User: The target is translation initiation factor IF-1 from the Patescibacteria group, possibly just one domain of it. The binder is an antibody Fv.

Target: MLNNNDNLIIVGEVMENLPNTMFRVKIGDSQNTVLCYLSGKMRKHFIKIIPGDKVKIEITPYDKYRGRIIYRM

Starting design: VH: QVQLQQPGADLVRPGVSVKLSCKASGYISSLTLFNWVKQRPGQGLEWIGMILFSQGIFRLSQKFKDKATLTVDKSSSTAYMQLSSPTSEDSAVYYCARSELFDLGMKYWGQGTLVTVSA VL: DIVLTQSPASLTVSLGQRATISCRASKSVLRGGYNWLEWYQQKPGQPPKLLIYRASTLQSGIPARFSGSGSRTDFTLTINPVEADDVATYYCQQTREGPKTFGGGTKLEIK

Co-folded model of the target and the binder:
């Protein structure tokens, strides 16, 4: 269960689609990318994500290698 | 070179809100957090909250939820903290300090603003 | 809230000796494979300066005579050898969770 007090929702850009419905998402103008998966809600609704899409991702300062896509902008 | 500019002092009447500024020079990344820290005279450090500069998302200590409001102005590279309804308990030095989203140590500090709430 | 208890409250050492400052957390600060515990030095009239982050990693530009150790709830800042420039108050801070609390501080003096 996620601890909402420590999680942040930020905007990123999808750089590539990866196997198993994973995505590499760039944060801002930096070289930093985060490996992201779709939220259960987005998977349930068959939301398609392609490179170049702007997304909202849920991340924590304590795991920079993994984020959760919660919204396609 | 990263520098954070804060006004040295601010004399404040009780109950009149004050907005403290923290102007950054140098590069500000998408991951940059601005932290605010209170230090009453002769006392220790107290974390108020932090704000992600690029997106304006913030977290506050529960103690300060009705006292402090954190904002940013990207065009001027400035972070702000507004103190609501100041009392003598709010008289302190207020520091701004920068950390990163994934590396939370506060590497760069302003010189602090001494806020004095007049009686 | 995670409470950080520093000991001693003040410490007097001779030049060239070892100074050891303890920080004890009310809850483990281990998270995501790191201990989220920072050490700061503050001299009068100055802002704090970061010395050590993630319990044991020396910040760039800080002399190697400063070191941090410990895990989970028990942490130590060591200054060896102590020099005249080290007269200051030292604070630990946890960043494992909000609010990102500080310890009460340890004042270092040289006799």
């Amino acid at each position: 269960m996620l601890n909402n007090n420590d999680n942040l929702i930020i905007v990123g850009e999808v750089m590539e689609n990866l196997p198993n419905t994973m995505f590499r998402v760039k944060i801002g103008d930096s070289q930093n990318t985060v490996l992201c998966y779709l939220s259960g809600k987005m998977r349930k609704h068959f939301i398609k994500i392609i490179p170049g899409d702007k997304v909202k991702i849920e991340i924590t300062p304590y795991d920079k290698y993994r984020g959760r896509i919660i919204y396609r902008m | 070179q990263v520098q954070l500019q804060q006004p040295g002092a601010d004399l404040v009447r009780p109950g009149v809100s004050v907005k403290l500024s923290c102007k950054a020079s140098g590069y500000i990344s998408s991951l940059t957090l601005f932290n605010w820290v209170k230090q009453r005279p002769g006392q220790g450090l107290e974390w108020i909250g932090m704000i992600l500069f690029s997106q304006g998302i913030f977290r506050l200590s529960q103690k300060f939820k009705d006292k402090a409001t954190l904002t940013v102005d990207k065009s001027s590279s400035t972070a702000y903290m507004q103190l609501s309804s100041p009392t003598s308990e709010d008289s302190a030095v207020y520091y701004c300090a920068r950390s990163e989203l994934f590396d939370l140590g506060m590497k760069y500090w302003g010189q602090g603003t001494l806020v004095t709430v007049s009686a | 809230d995670i409470v950080l208890t520093q000991s001693p409250a003040s410490l007097t050492v001779s030049l060239g000796q070892r100074a050891t400052i303890s920080c004890r957390a009310s809850k483990s600060v281990l998270r995501g494979g790191y201990n989220w515990l920072e050490w700061y030095q503050q001299k009068p009239g100055q802002p704090p300066k970061l010395l050590i982050y993630r319990a044991s990693t020396l910040q760039s530009g800080i002399p190697a005579r400063f070191s941090g150790s410990g895990s989970r709830t028990d942490f130590t800042l060591t200054i060896n050898p102590v020099e005249a420039d080290d007269v200051a108050t030292y604070y630990c801070q946890q960043t494992r969770e909000g609010p990102k609390t500080f310890g009460g501080g340890t004042k270092l003096e040289i006799k």

Where do they meet?

Advisor: Every structure and binding effect here is a model's prediction, plausible but unmeasured. Numbering runs sequentially along each chain, without an antibody scheme. The heavy chain covers target strand residues Leu8, Ile10, Val11 and Ile59 and nearby loops. The light chain gathers around target Asp6 and Tyr62. Each round is compared with the reference, the best design so far.

User: Would you keep heavy-chain S30R with F102W?

Advisor: Drop it; predicted binding suffers. Heavy-chain Arg30 touches target Gly28 but lacks serine's hydrogen bond to the Asp29 backbone. Tryptophan gives up phenylalanine's contact with target Ile59 for Val34 and a bond to the Thr60 backbone. Heavy-chain Gln55 also loses its bond to target Val11. Either larger side chain may unsettle the fit.

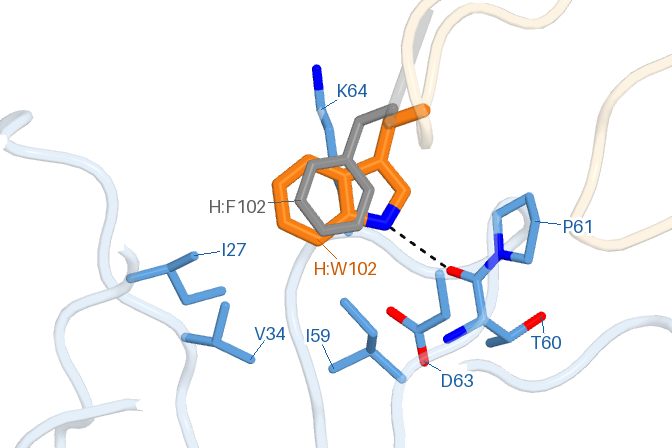
Heavy-chain F102W, old side chain gray and new orange, with target residues including Val34, Ile59 and Thr60 in blue. Only one of the repeated predictions is pictured each time, with dashes for its possible hydrogen bonds; the text goes by what most predictions agree on, which may be fewer bonds.

User: How do heavy-chain Q55V and I57V affect recognition?

Advisor: Predicted recognition suffers. Heavy-chain Val55 still touches target Ile10, but its nonpolar side chain cannot reproduce glutamine's hydrogen bond to the Val11 backbone, a plausible cost. Heavy-chain position 57 shifts from target Ile10 to Leu8.

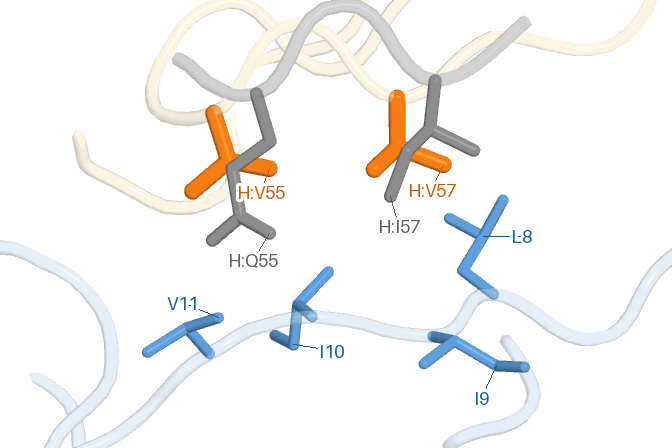
Heavy-chain Q55V and I57V with target Leu8, Ile10 and Val11.

User: Should heavy-chain R59L with light-chain R96L improve the binder?

Advisor: No, expect a decline. Heavy-chain Arg59 hydrogen-bonds to the backbone of target Asn5 and Asn7, whereas leucine merely rests against Asp6. Light-chain Leu96 trades a backbone hydrogen bond to target Tyr62 for packing, and the salt bridge from light-chain Arg31 to target Asp6 disappears. New nonpolar contacts elsewhere apparently cannot compensate.

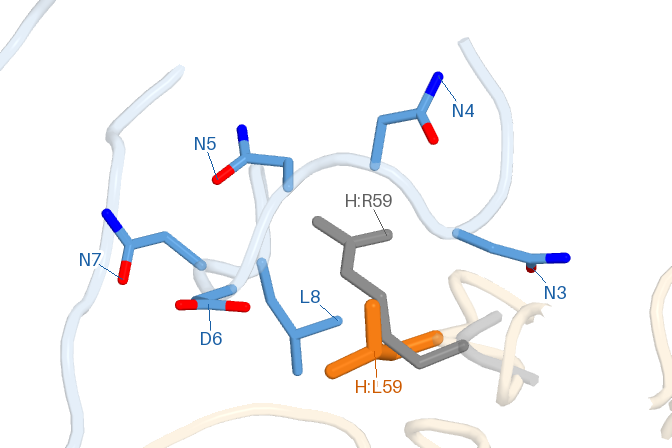
Heavy-chain R59L with target Asn5, Asp6 and Asn7.

User: Keep or drop heavy-chain S30Q with light-chain R96T?

Advisor: Drop it; modelled binding weakens. Glutamine lies against target Gly28 and Asp29 without serine's hydrogen bond or Ile27 contact, suggesting that a short side chain suits this loop. Light-chain Thr96 preserves the backbone bond to target Tyr62.

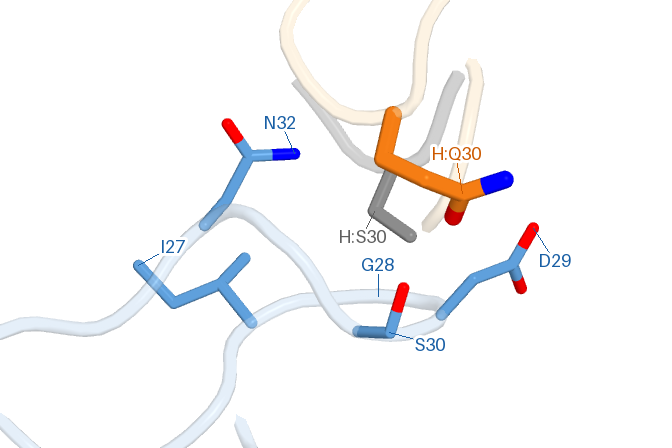
Heavy-chain S30Q with target Ile27, Gly28 and Asp29.

User: What do heavy-chain Q55L and F102V do to recognition?

Advisor: Predicted recognition suffers badly. No reliable binding arrangement emerges, so the new contacts are unknown. Leucine cannot supply glutamine's hydrogen bond, and valine is probably too small to span target Ile27, Ile59, Pro61 and Lys64 as phenylalanine does.

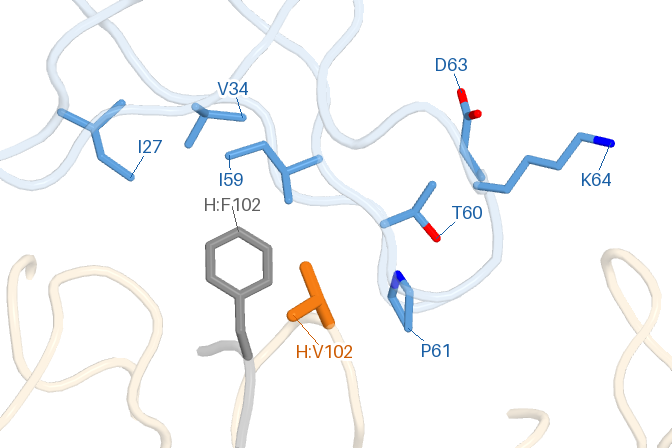
Heavy-chain F102V with target Ile27, Ile59, Pro61 and Lys64.

User: If we introduce heavy-chain F102P and light-chain R96L, should binding improve?

Advisor: No, expect a steep decline. The binder's placement is too uncertain to read contacts from. Proline removes the aromatic ring and restricts the backbone, possibly distorting the third heavy-chain binding loop, though the leucine may contribute.

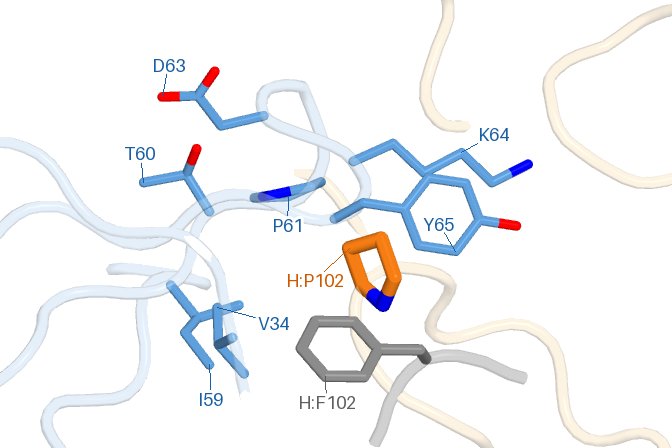
Heavy-chain F102P with target Ile59, Pro61 and Lys64.

User: Would you keep heavy-chain R59Y with light-chain R31W?

Advisor: Drop it; computed binding is far worse. The complex cannot be modelled with confidence. In the reference, both arginines hold the target's Asn5 to Asn7 loop, one through hydrogen bonds and the other through a salt bridge. Neutral aromatic rings probably substitute poorly.

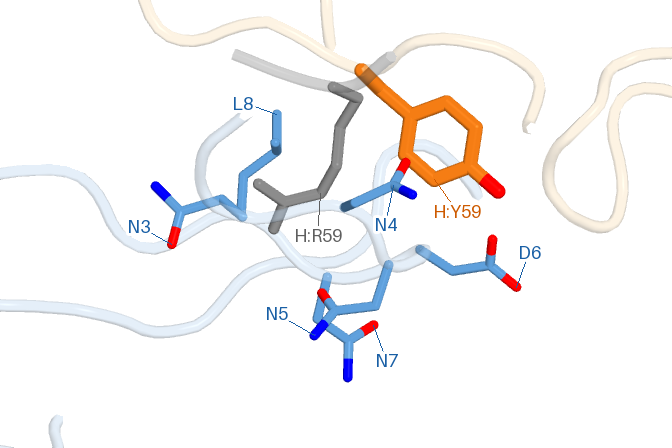
Heavy-chain R59Y with target Asn5, Asp6 and Asn7.

User: How does recognition respond to heavy-chain F102L with light-chain R96M?

Advisor: It is predicted to suffer. Of phenylalanine's target partners, leucine retains only Ile59, suggesting that hydrophobicity without the broad ring is insufficient. Methionine keeps the backbone bond to target Tyr62, but light-chain Arg31 loses its salt bridge.

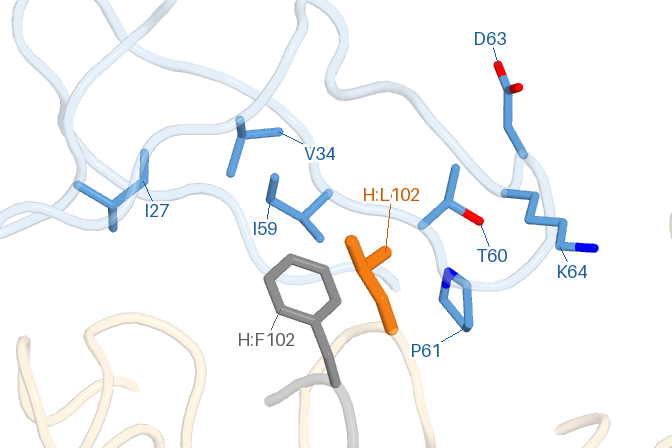
Heavy-chain F102L with target Ile59, Pro61 and Lys64.

User: Should we expect light-chain G98S to improve the binder?

Advisor: Yes, improvement is expected. Glycine only grazes target Asp6, while serine hydrogen-bonds to it. A small hydroxyl suits an aspartate neighbour, which likely explains the gain from this lone mutation. This becomes the reference.

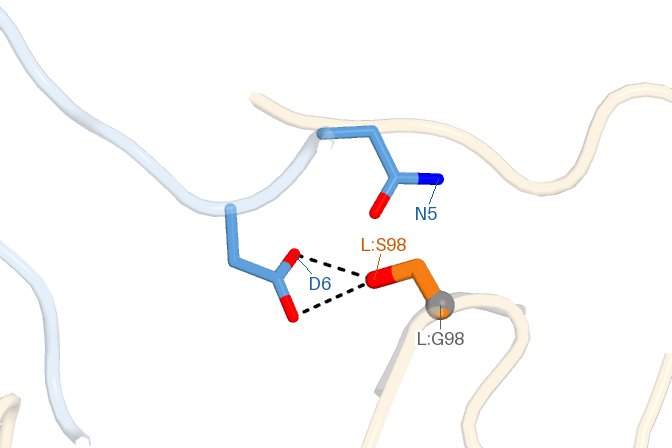
Light-chain G98S with target Asn5 and Asp6.

User: Keep or drop heavy-chain F102H with light-chain G32L?

Advisor: Drop it; predicted binding falls sharply. In the current reference, phenylalanine lies against target Thr60, Pro61, Lys64 and Tyr65, and its backbone bonds to Lys64. The smaller, more polar histidine loses that bond and the Tyr65 contact, though it bonds to the Thr60 backbone. Leucine presses on target Tyr62, which glycine only brushes. Either mutation could be responsible.

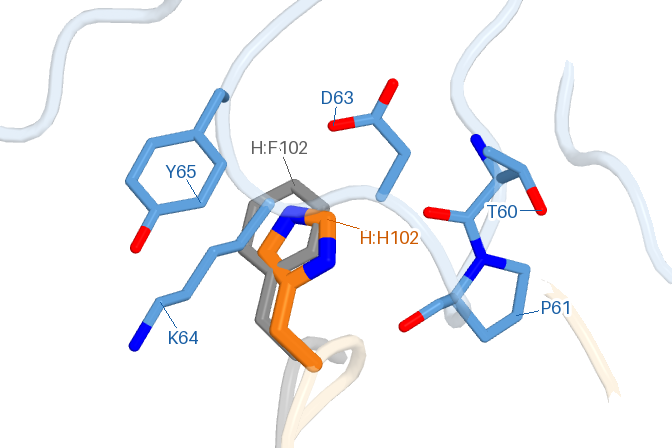
Heavy-chain F102H with target Thr60, Pro61, Lys64 and Tyr65.

User: What is the effect of heavy-chain I57V and G105A on recognition?

Advisor: Predicted recognition improves, and both join the reference. Valine settles against target Leu8, which the outgoing isoleucine scarcely reaches. Heavy-chain position 105 has no stable target contact before or after, so contacts cannot explain any contribution from alanine. I57V also appears in the earlier losing pair with Q55V, and neither round isolates it.

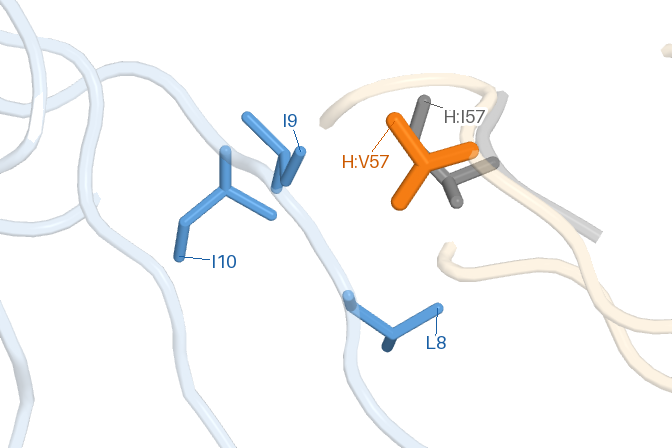
Heavy-chain I57V with target Leu8, Ile9 and Ile10.

User: Would heavy-chain L31Y with light-chain Y34E improve the binder?

Advisor: Yes, expect improvement, and both carry forward. Leucine touches target Asn32 and Tyr65. Tyrosine keeps these, reaches target Ile27, Ser30 and Val34, and hydrogen-bonds to the Asn32 backbone, although heavy-chain Ser30 loses its bond to that residue. A broad ring with a polar tip plausibly suits this mixed surface. Light-chain position 34 makes no lasting contact either way, and its share is unknown.

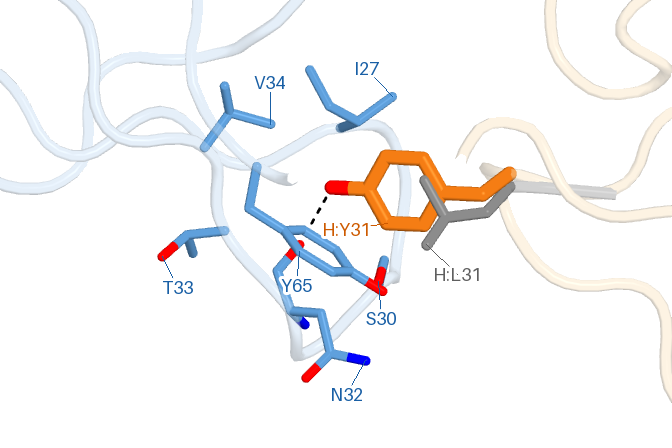
Heavy-chain L31Y with target Ile27, Asn32, Val34 and Tyr65.

User: Would you keep heavy-chain V57M with R59Q?

Advisor: Drop it; modelled binding suffers. Both positions leave target Leu8, methionine for Met1 and glutamine for Leu2. Arginine's bonds to the target backbone vanish, as does the bond from light-chain Ser98 to target Asp6. Contacts at the target's very tip seem a poor exchange.

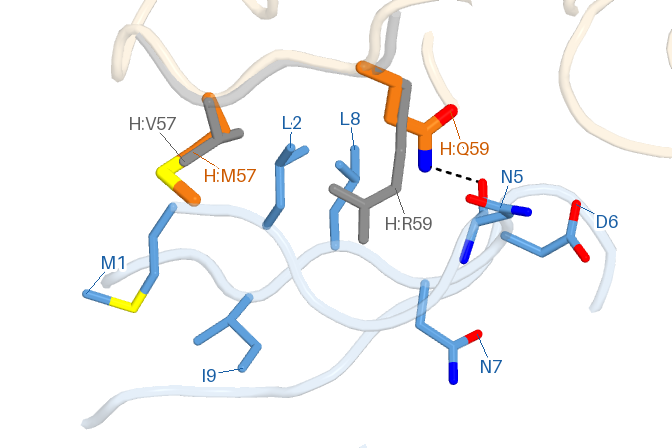
Heavy-chain V57M and R59Q with target Met1, Leu2 and Asn5 through Leu8.

User: How do heavy-chain L104Y and light-chain R96M affect recognition?

Advisor: Predicted recognition suffers greatly. Leucine touches target Pro61 and Tyr62, but tyrosine keeps only Pro61. Methionine loses the backbone bond to target Tyr62, and heavy-chain Leu101 and Phe102 slip off target Pro61. Since R96M preserves that bond when paired with F102L, the bulky tyrosine may be displacing the loop.

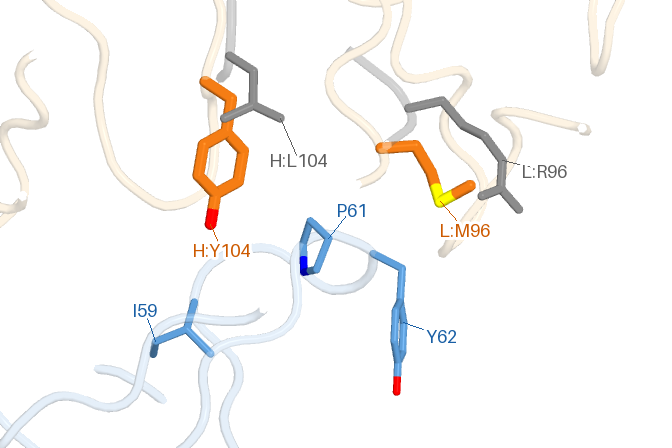
Heavy-chain L104Y and light-chain R96M with target Ile59, Pro61 and Tyr62.

User: If we introduce heavy-chain Y31R, should binding improve?

Advisor: No, expect a decline. Arginine touches and hydrogen-bonds to target Asn32 but abandons tyrosine's other partners, while heavy-chain Leu101 and Phe102 lose some packing. This single mutation supports the idea that the ring's broad coverage matters.

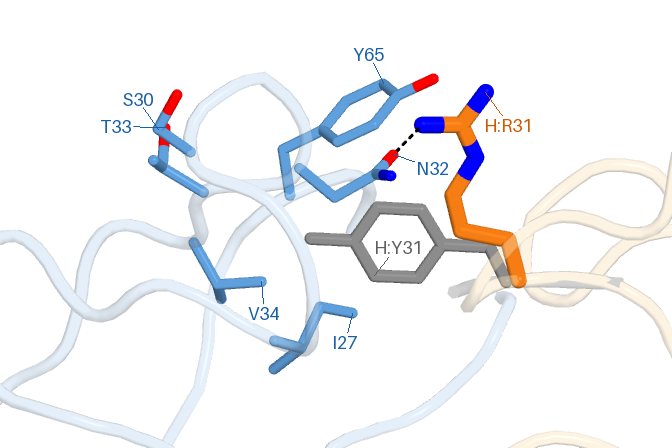
Heavy-chain Y31R with target Ile27, Asn32, Val34 and Tyr65.

User: Which design is best overall?

Advisor: The one carrying heavy-chain L31Y, I57V and G105A with light-chain Y34E and G98S. It is predicted to bind far better than the start, with a confidently modelled interface.

Final design: VH: QVQLQQPGADLVRPGVSVKLSCKASGYISSYTLFNWVKQRPGQGLEWIGMILFSQGVFRLSQKFKDKATLTVDKSSSTAYMQLSSPTSEDSAVYYCARSELFDLAMKYWGQGTLVTVSA VL: DIVLTQSPASLTVSLGQRATISCRASKSVLRGGENWLEWYQQKPGQPPKLLIYRASTLQSGIPARFSGSGSRTDFTLTINPVEADDVATYYCQQTRESPKTFGGGTKLEIK

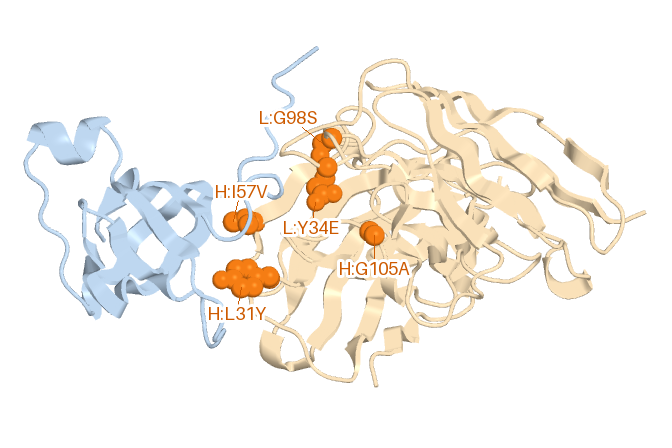
The final complex, target pale blue and binder pale orange, with side chains that differ from the start as orange spheres.

User: What does this target want from a binder?

Advisor: The predictions favor aromatic rings at heavy-chain Tyr31 and Phe102, covering the target surface around Val34, Ile59, Pro61 and Tyr65. They favor aliphatic packing from heavy-chain Leu101 and Leu104 at target Pro61, and perhaps heavy-chain Val57 at target Leu8.

Polar anchors surround this core. Heavy-chain Ser30, Gln55 and Arg59 hydrogen-bond to the target backbone. Light-chain Arg31, Ser98 and Lys100 offer target Asp6 positive charge and hydrogen bonds, while light-chain Trp36 and the backbone of light-chain Thr95 and Arg96 hold target Tyr62.

Though most evidence comes from paired mutations, the predictions argue against replacing either heavy-chain ring, enlarging heavy-chain positions 30 or 104, or trading polar anchors for nonpolar bulk.